A minibinder against a Cellulomonas DUF3892 domain-containing protein

The starting design was an 87-residue helical minibinder, which sat with its third, fourth and fifth helices against a DUF3892 domain-containing protein from Cellulomonas. All structures and binding effects described here were computed, and none was measured in a laboratory.

Target sequence: MSIRITHIRLSDGIRDHEHITDVRWTSREDHGEGVSSSAAVVKWIDKEGGRAFVGSNGTEQRVTTVHPAFGTAHLRTCADGSWTDNLLALDEF

Starting binder: GESIEELAERVFRKYGRIEGEELEEALEFLKSVGFSDSEIILALAVFAKDRNLERKKEHVRKLVKKYPSPEERIRILEEYLEDVLNR

Here is the predicted structure of the unmutated complex.
């Protein structure tokens, strides 16, 4: 199963990766929709091999999990082996 | 080397720091967990990046538990601050 994240929810009005609390997504296989916490998506990617993306067509970027030495585990997009900020460009919900 | 005053000026100019009423609470907490002066300076800048003071305290408690070396904690806090700048 794989999802496309389309919207983010932010805590405390702070637009950074650690403050993404929830994501809205669509399933790429069956077009179902959902809302999941950032923590649930992190666990799903890490423990269940879930695949998440931001963008569409030729501009899709894979979502990875980040487990920093300081701070909260979170999601980032990645391209060419480097982190990118495409999650932070998404509309809020 | 760099004095504590010089470190504070450099860090706070580059990253900012927590201010206002929460500053005293943050200082009291950071001293209570045994942070060195250098760690306190870095943490005050770190605490400015998140409005949730209790979450910031929890992250510091985990850091102290996992990394007993002040030098390693300083490196980790500096890496965090650079990461926030490179969002």
């Amino acid at each position: 199963m794989s999802i496309r994240i389309t919207h983010i929810r932010l805590s405390d009005g702070i637009r950074d990766h650690e403050h993404i609390t929830d994501v809205r997504w669509t399933s790429r296989e069956d077009h179902g929709e959902g809302v999941s916490s950032s923590a649930a998506v992190v666990k799903w990617i890490d423990k269940e091999g879930g695949r998440a993306f931001v963008g569409s067509n030729g501009t899709e970027q894979r979502v990875t999990t980040v487990h920093p030495a300081f701070g909260t585990a979170h999601l980032r997009t990645c391209a060419d082996g480097s982190w990118t900020d495409n999650l932070l460009a998404l509309d809020e919900f | 080397g760099e004095s504590i005053e010089e470190l504070a000026e450099r860090v706070f100019r580059k990253y900012g720091r927590i201010e206002g009423e929460e500053l005293e609470e943050a200082l009291e907490f950071l001293k209570s967990v045994g942070f060195s002066d250098s760690e306190i300076i870095l943490a005050l800048a770190v605490f400015a990046k998140d409005r949730n003071l209790e979450r910031k305290k929890e992250h510091v408690r985990k850091l102290v538990k996992k990394y007993p070396s002040p030098e390693e904690r300083i490196r980790i806090l500096e890496e965090y601050l650079e990461d926030v700048l490179n969002r």

Binder residues V46, H59, V60, L63, L77 and Y80 surrounded the target's loop residue F70, while binder Y67 and I76 lay against neighboring A69. A more polar patch, including target D12, D16, E18 and H19, met binder D50, R51, Y80 and R87.

Candidate 1 changed K to H at position 49 and H to V at position 59. This form was predicted to grip the target far less tightly than the starting design. Binder K49 had only grazed target I14, D16 and H19, while H59 had rested on target F70 and G71. The variant had no reliable pose, so the cause was unclear.

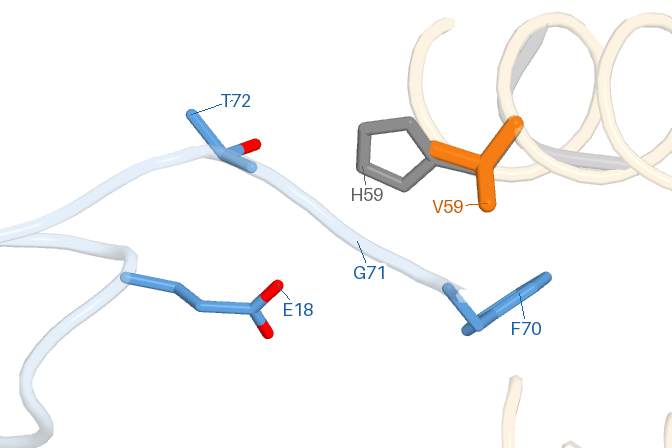
H to V at position 59, overlaid on the earlier pose near target E18, F70, G71 and T72, with the old side chain gray, the new one orange and target residues blue. The close-ups each come from a single predicted structure, whose polar contacts are dashed; the description keeps to bonds found in a majority of the models.

Candidate 2 changed I to A at position 76 and D to E at position 83, both in helix 5. It was predicted to engage the target much less tightly than the running best. Its placement was uncertain, but alanine may have covered target A69 poorly, and the longer glutamate may have strained the salt bridge to target R76.

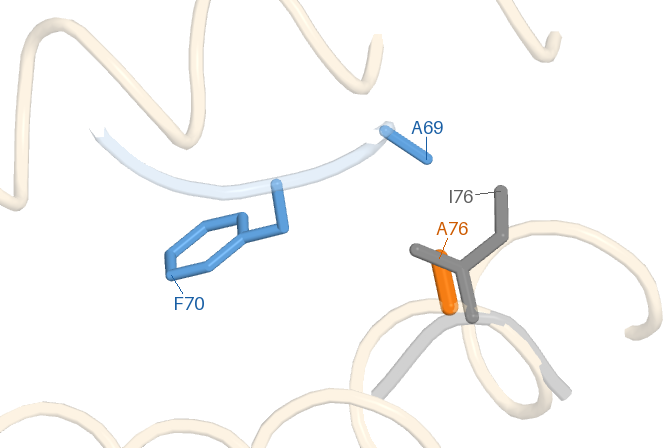
I to A at position 76, near target A69 and F70.

Candidate 3 changed K to I at position 49 and I to Y at position 76. Modeling suggested a large loss of affinity, with no dependable pose. Isoleucine brought a nonpolar side chain near target D16 and H19, and tyrosine may have been too bulky against target A69.

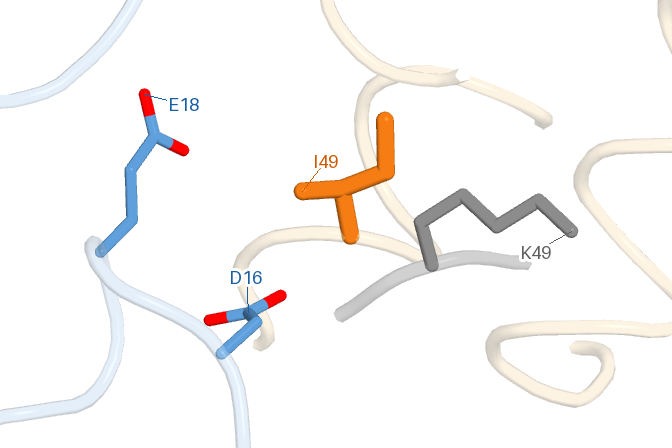
K to I at position 49, near target D16 and E18.

Candidate 4 changed F to Y at position 12 and K to H at position 49. My read of the prediction: probably a gain in affinity. Position 12, in helix 1, made no steady target contact before or after, and binder H49 only brushed target H19. Binder I76 newly reached target F70, but the contacts did little to explain the gain. Both substitutions were carried forward.

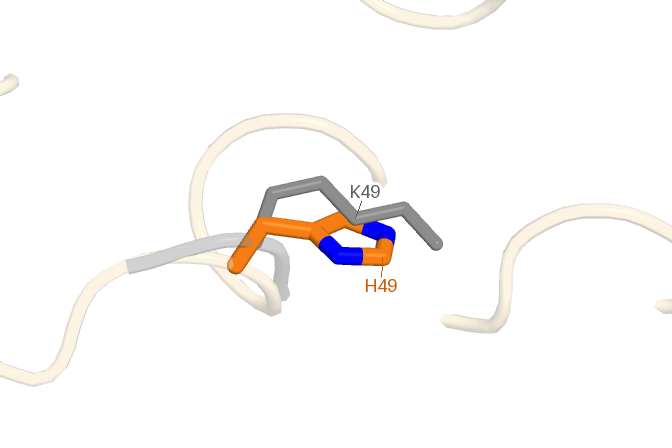
K to H at position 49, with no target residue close enough to draw.

Candidate 5 changed R to K at position 51, K to G at 56, H to K at 59 and I to E at 76. It likely ranked far below the running best in predicted binding and had no settled pose. Glycine gave up binder K56's salt bridge to target E18 and could have loosened helix 4. The substitutions at 59 and 76 put charges beside target F70, plausibly a poor match for its nonpolar ring.

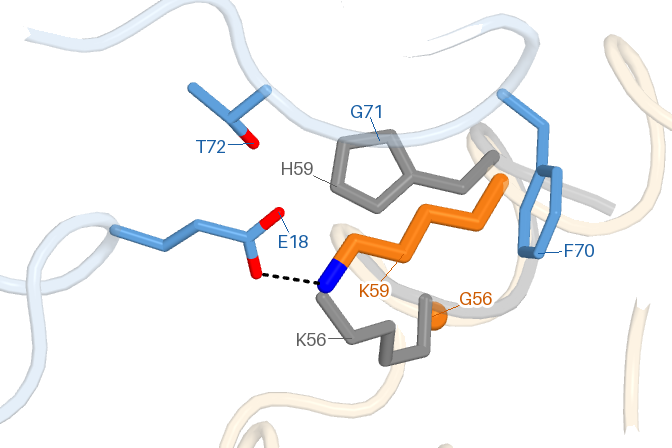
H to K at position 59 and K to G at 56, near target E18, F70, G71 and T72.

Candidate 6 changed V to M at position 46, D to S at 50, R to S at 51 and K to M at 56. This form was predicted to hold the target far more weakly and could not be placed confidently. Serine removed binder D50's unfavorable charge near target D12, but serine at 51 was probably too short to cover target D12 and I14. Methionine at 46 may have crowded target F70.

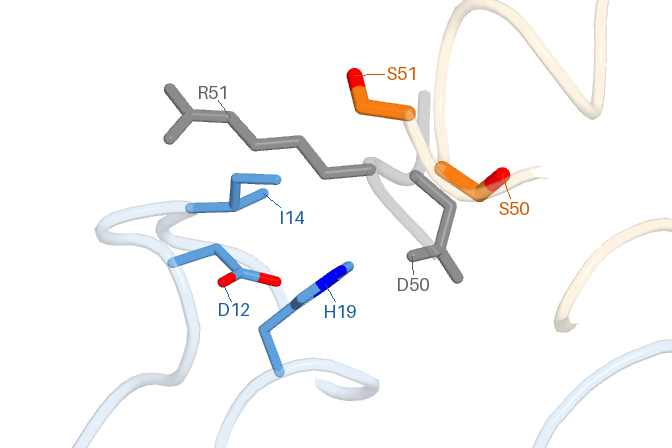
D to S at position 50 and R to S at 51, overlaid on the earlier pose near target D12, I14 and H19.

Candidate 7 changed D to E at position 50, R to M at 51, R to Q at 55 and L to I at 63. Its modeled hold was much weaker than that of the running best, and its pose was unresolved. It kept a negative charge near target D12 while shedding arginines, including binder R55, which had hydrogen-bonded to target H19. That may have suited this acidic patch poorly.

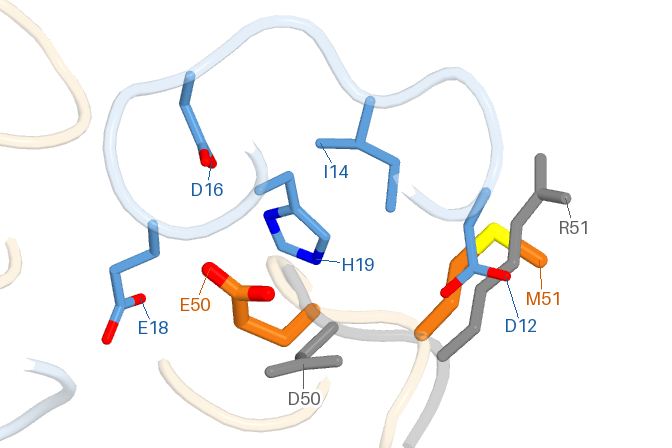
R to M at position 51 and D to E at 50, overlaid on the earlier pose near target D12, I14 and H19.

Candidate 8 changed I to Y at position 76 and D to G at position 83. Modeling suggested that affinity fell sharply, leaving no trustworthy pose. Tyrosine may have overfilled the space by target A69 and F70, and glycine could not keep the salt bridge to target R76.

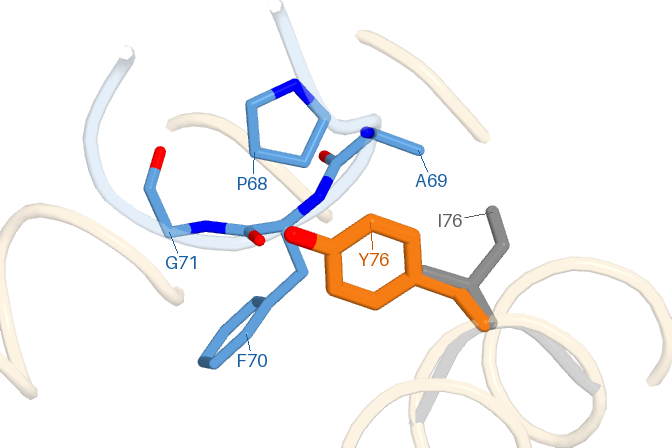
I to Y at position 76, overlaid on the earlier pose near target A69 and F70.

Candidate 9 changed R to K at position 55, L to D at 63, I to L at 76 and Y to F at 80. I read the prediction as a probable large loss of affinity. No firm pose emerged, but aspartate put a charge where leucine had touched target F70, and phenylalanine lacked the hydroxyl for a hydrogen bond to target E18.

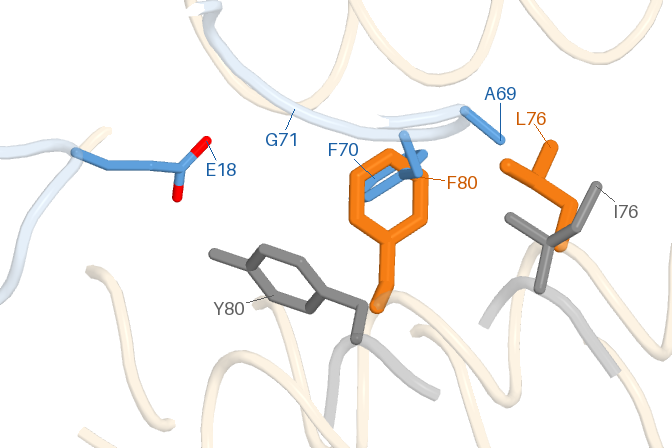
Y to F at position 80 and I to L at 76, overlaid on the earlier pose near target E18, A69 and F70.

Candidate 10 changed H to R at position 59 and L to V at position 77. Its predicted binding fell well below the running best, without a clear pose. Both original residues had touched target F70, and binder H59 had also hydrogen-bonded to target T72. A long, charged arginine and a shorter valine may have enclosed the ring less well.

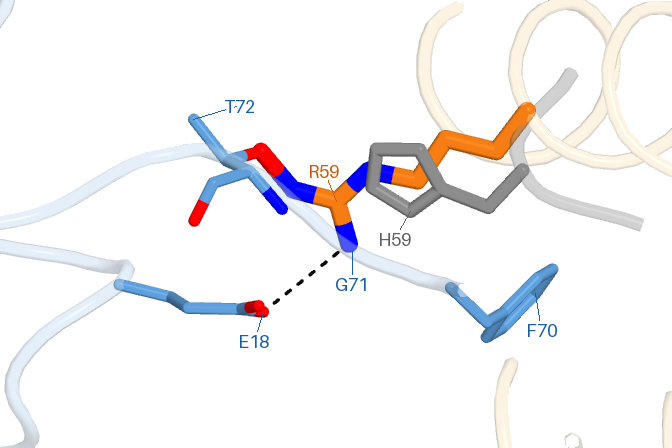
H to R at position 59, near target F70, G71 and T72.

Candidate 11 changed R to K at position 51, L to V at 63, I to T at 76 and R to W at 87. This form had a far weaker predicted grip and an uncertain placement. Valine and threonine offered target F70 less nonpolar surface, and tryptophan could not replace binder R87's salt bridge to target D16. Either change could have contributed.

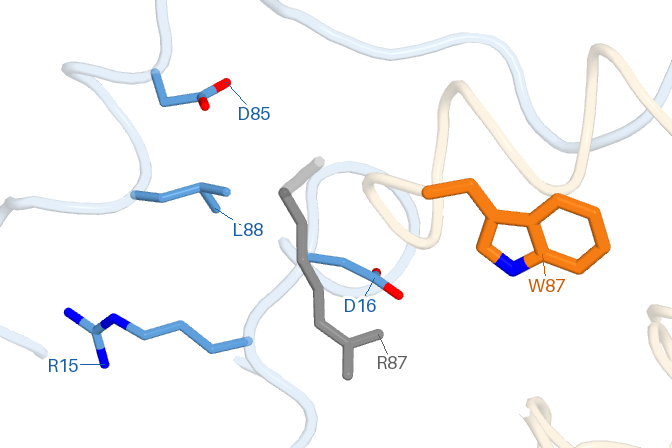
R to W at position 87, overlaid on the earlier pose near target R15 and D16.

Candidate 12 changed R to I at position 51 and Y to W at position 67, both in loops. It was expected to engage the target far less tightly than the running best and found no reliable pose. Isoleucine removed a positive charge beside target D12, and tryptophan may have been too large against target A69.

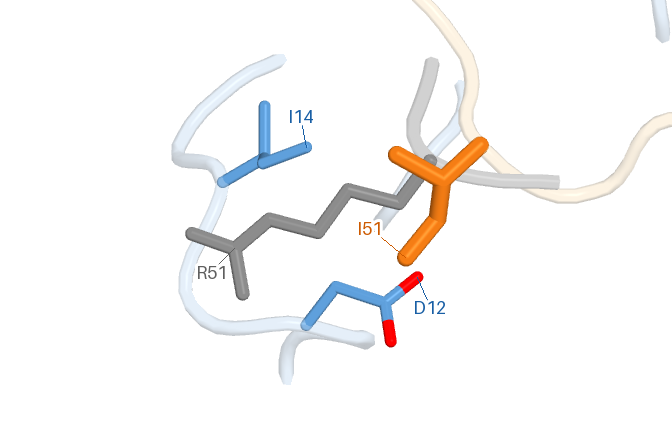
R to I at position 51, near target D12 and I14.

Candidate 13 changed K to N at position 56 and D to H at position 83. Modeling suggested a steep drop in affinity, with the pose undetermined. The original residues had formed salt bridges to target E18 and R76, respectively. Polar asparagine may also have been a poor neighbor for target F70, which the lysine had touched.

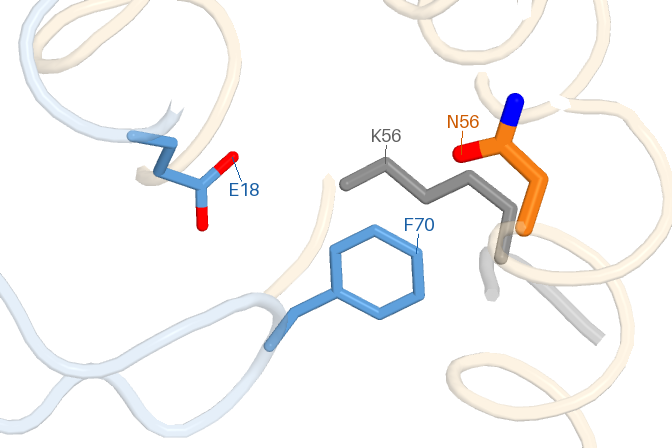
K to N at position 56, near target E18 and F70.

Candidate 14 changed V to A at position 46, K to I at 56, H to V at 59 and L to F at 63. My read of the prediction: probably a large gain in affinity. All the new side chains touched target F70, and binder V59 also met target G71. Isoleucine and valine made the pocket more nonpolar, and the small alanine may have left room for the larger phenylalanine, though no substitution was tested alone.

The salt bridge from position 56 to target E18 and the hydrogen bond from 59 to target T72 disappeared, so neither seemed essential. Binder R55 lost its hydrogen bond to target H19, and I76 left target F70. Meanwhile, binder Y15 reached target I14, H49 gained hydrogen bonds to target D16 and H19 (the latter through backbone), and D50 no longer sat close to target D12. Valine at 59 had also appeared in candidate 1, so its value probably depended on its surroundings. All four substitutions were carried forward.

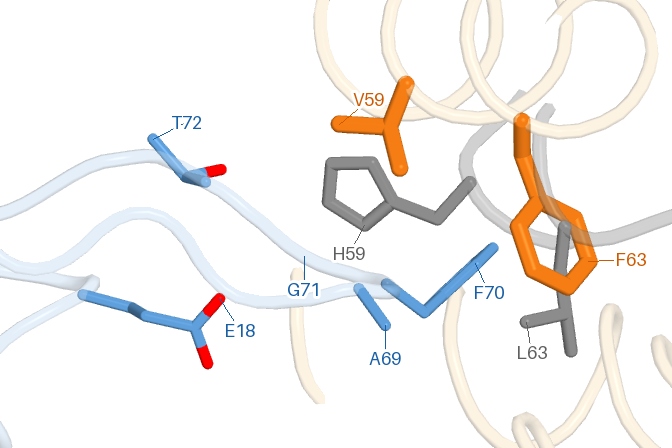
H to V at position 59 and L to F at 63, near target A69, F70, G71 and T72.

Candidate 15 changed H to Y at position 49 and I to A at position 76. It likely ranked far below the running best in predicted binding and lacked a dependable pose. Tyrosine may have disrupted binder H49's bonds to target D16 and H19, while alanine again offered target A69 less cover.

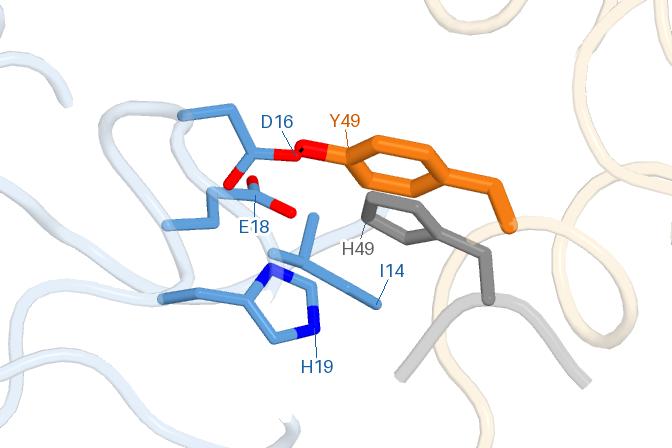
H to Y at position 49, near target D16, E18 and H19.

Candidate 16 changed R to S at position 55 and V to P at position 59. This form was predicted to grip far less tightly and had no convincing placement. Serine probably fell short of target T72, which binder R55 had touched. Proline, which lacks a backbone hydrogen-bond donor, may have distorted helix 4 beside target F70 and G71.

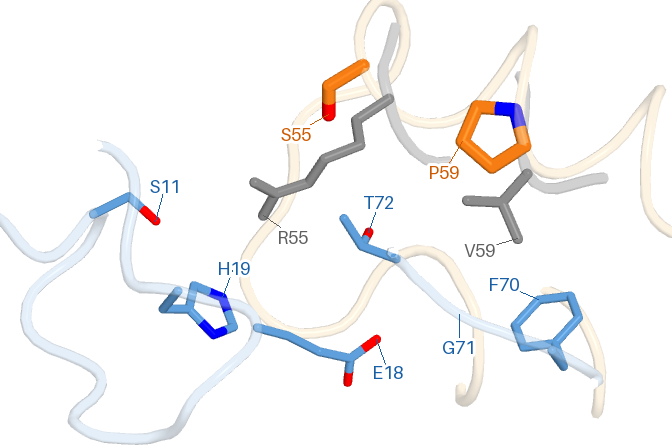
R to S at position 55 and V to P at 59, overlaid on the earlier pose near target F70, G71 and T72.

Candidate 17 changed D to E at position 50, V to A at 60, Y to H at 67 and Y to L at 80. It was predicted to engage the target much less tightly than the running best, with no secure pose. Smaller side chains may have thinned the packing around target A69 and F70, and leucine could not keep binder Y80's hydrogen bond to target E18.

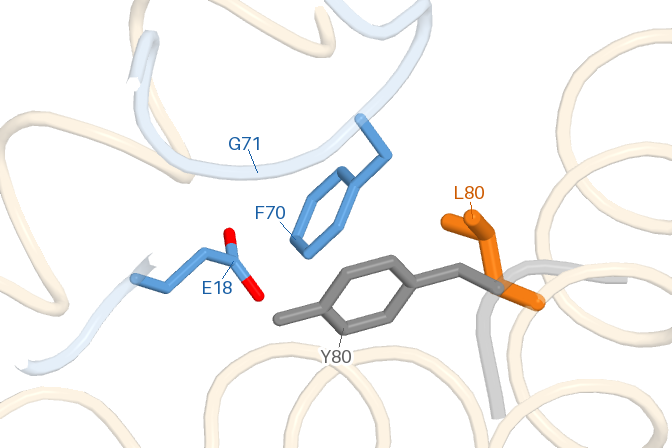
Y to L at position 80, overlaid on the earlier pose near target E18, F70 and G71.

Candidate 14, which included the substitutions of candidate 4, was the best overall. It ranked far above the start in predicted binding, and its interface was modeled with confidence.

Final binder: GESIEELAERVYRKYGRIEGEELEEALEFLKSVGFSDSEIILALAAFAHDRNLERIKEVVRKFVKKYPSPEERIRILEEYLEDVLNR

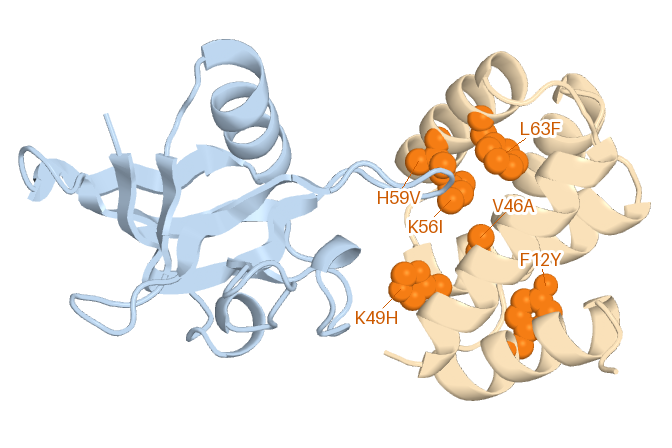
The final complex, with the target pale blue, the binder pale orange and side chains that differ from the start as orange spheres.

The predictions favored a nonpolar pocket for target F70, lined by binder A46, I56, V59, V60, F63, L77 and Y80, with binder Y67 and I76 covering target A69. Around it they favored polar partners: binder H49 for target D16 and H19, Y80's hydroxyl for target E18, R51 beside target D12, and R87's positive charge for target D16 and E18.

They disfavored designs that introduced charges around target F70, put glycine or proline in helix 4, or replaced binder R51, I76, Y80 or D83. Since every candidate combined substitutions, these cautions apply more firmly to the combinations than to any single residue.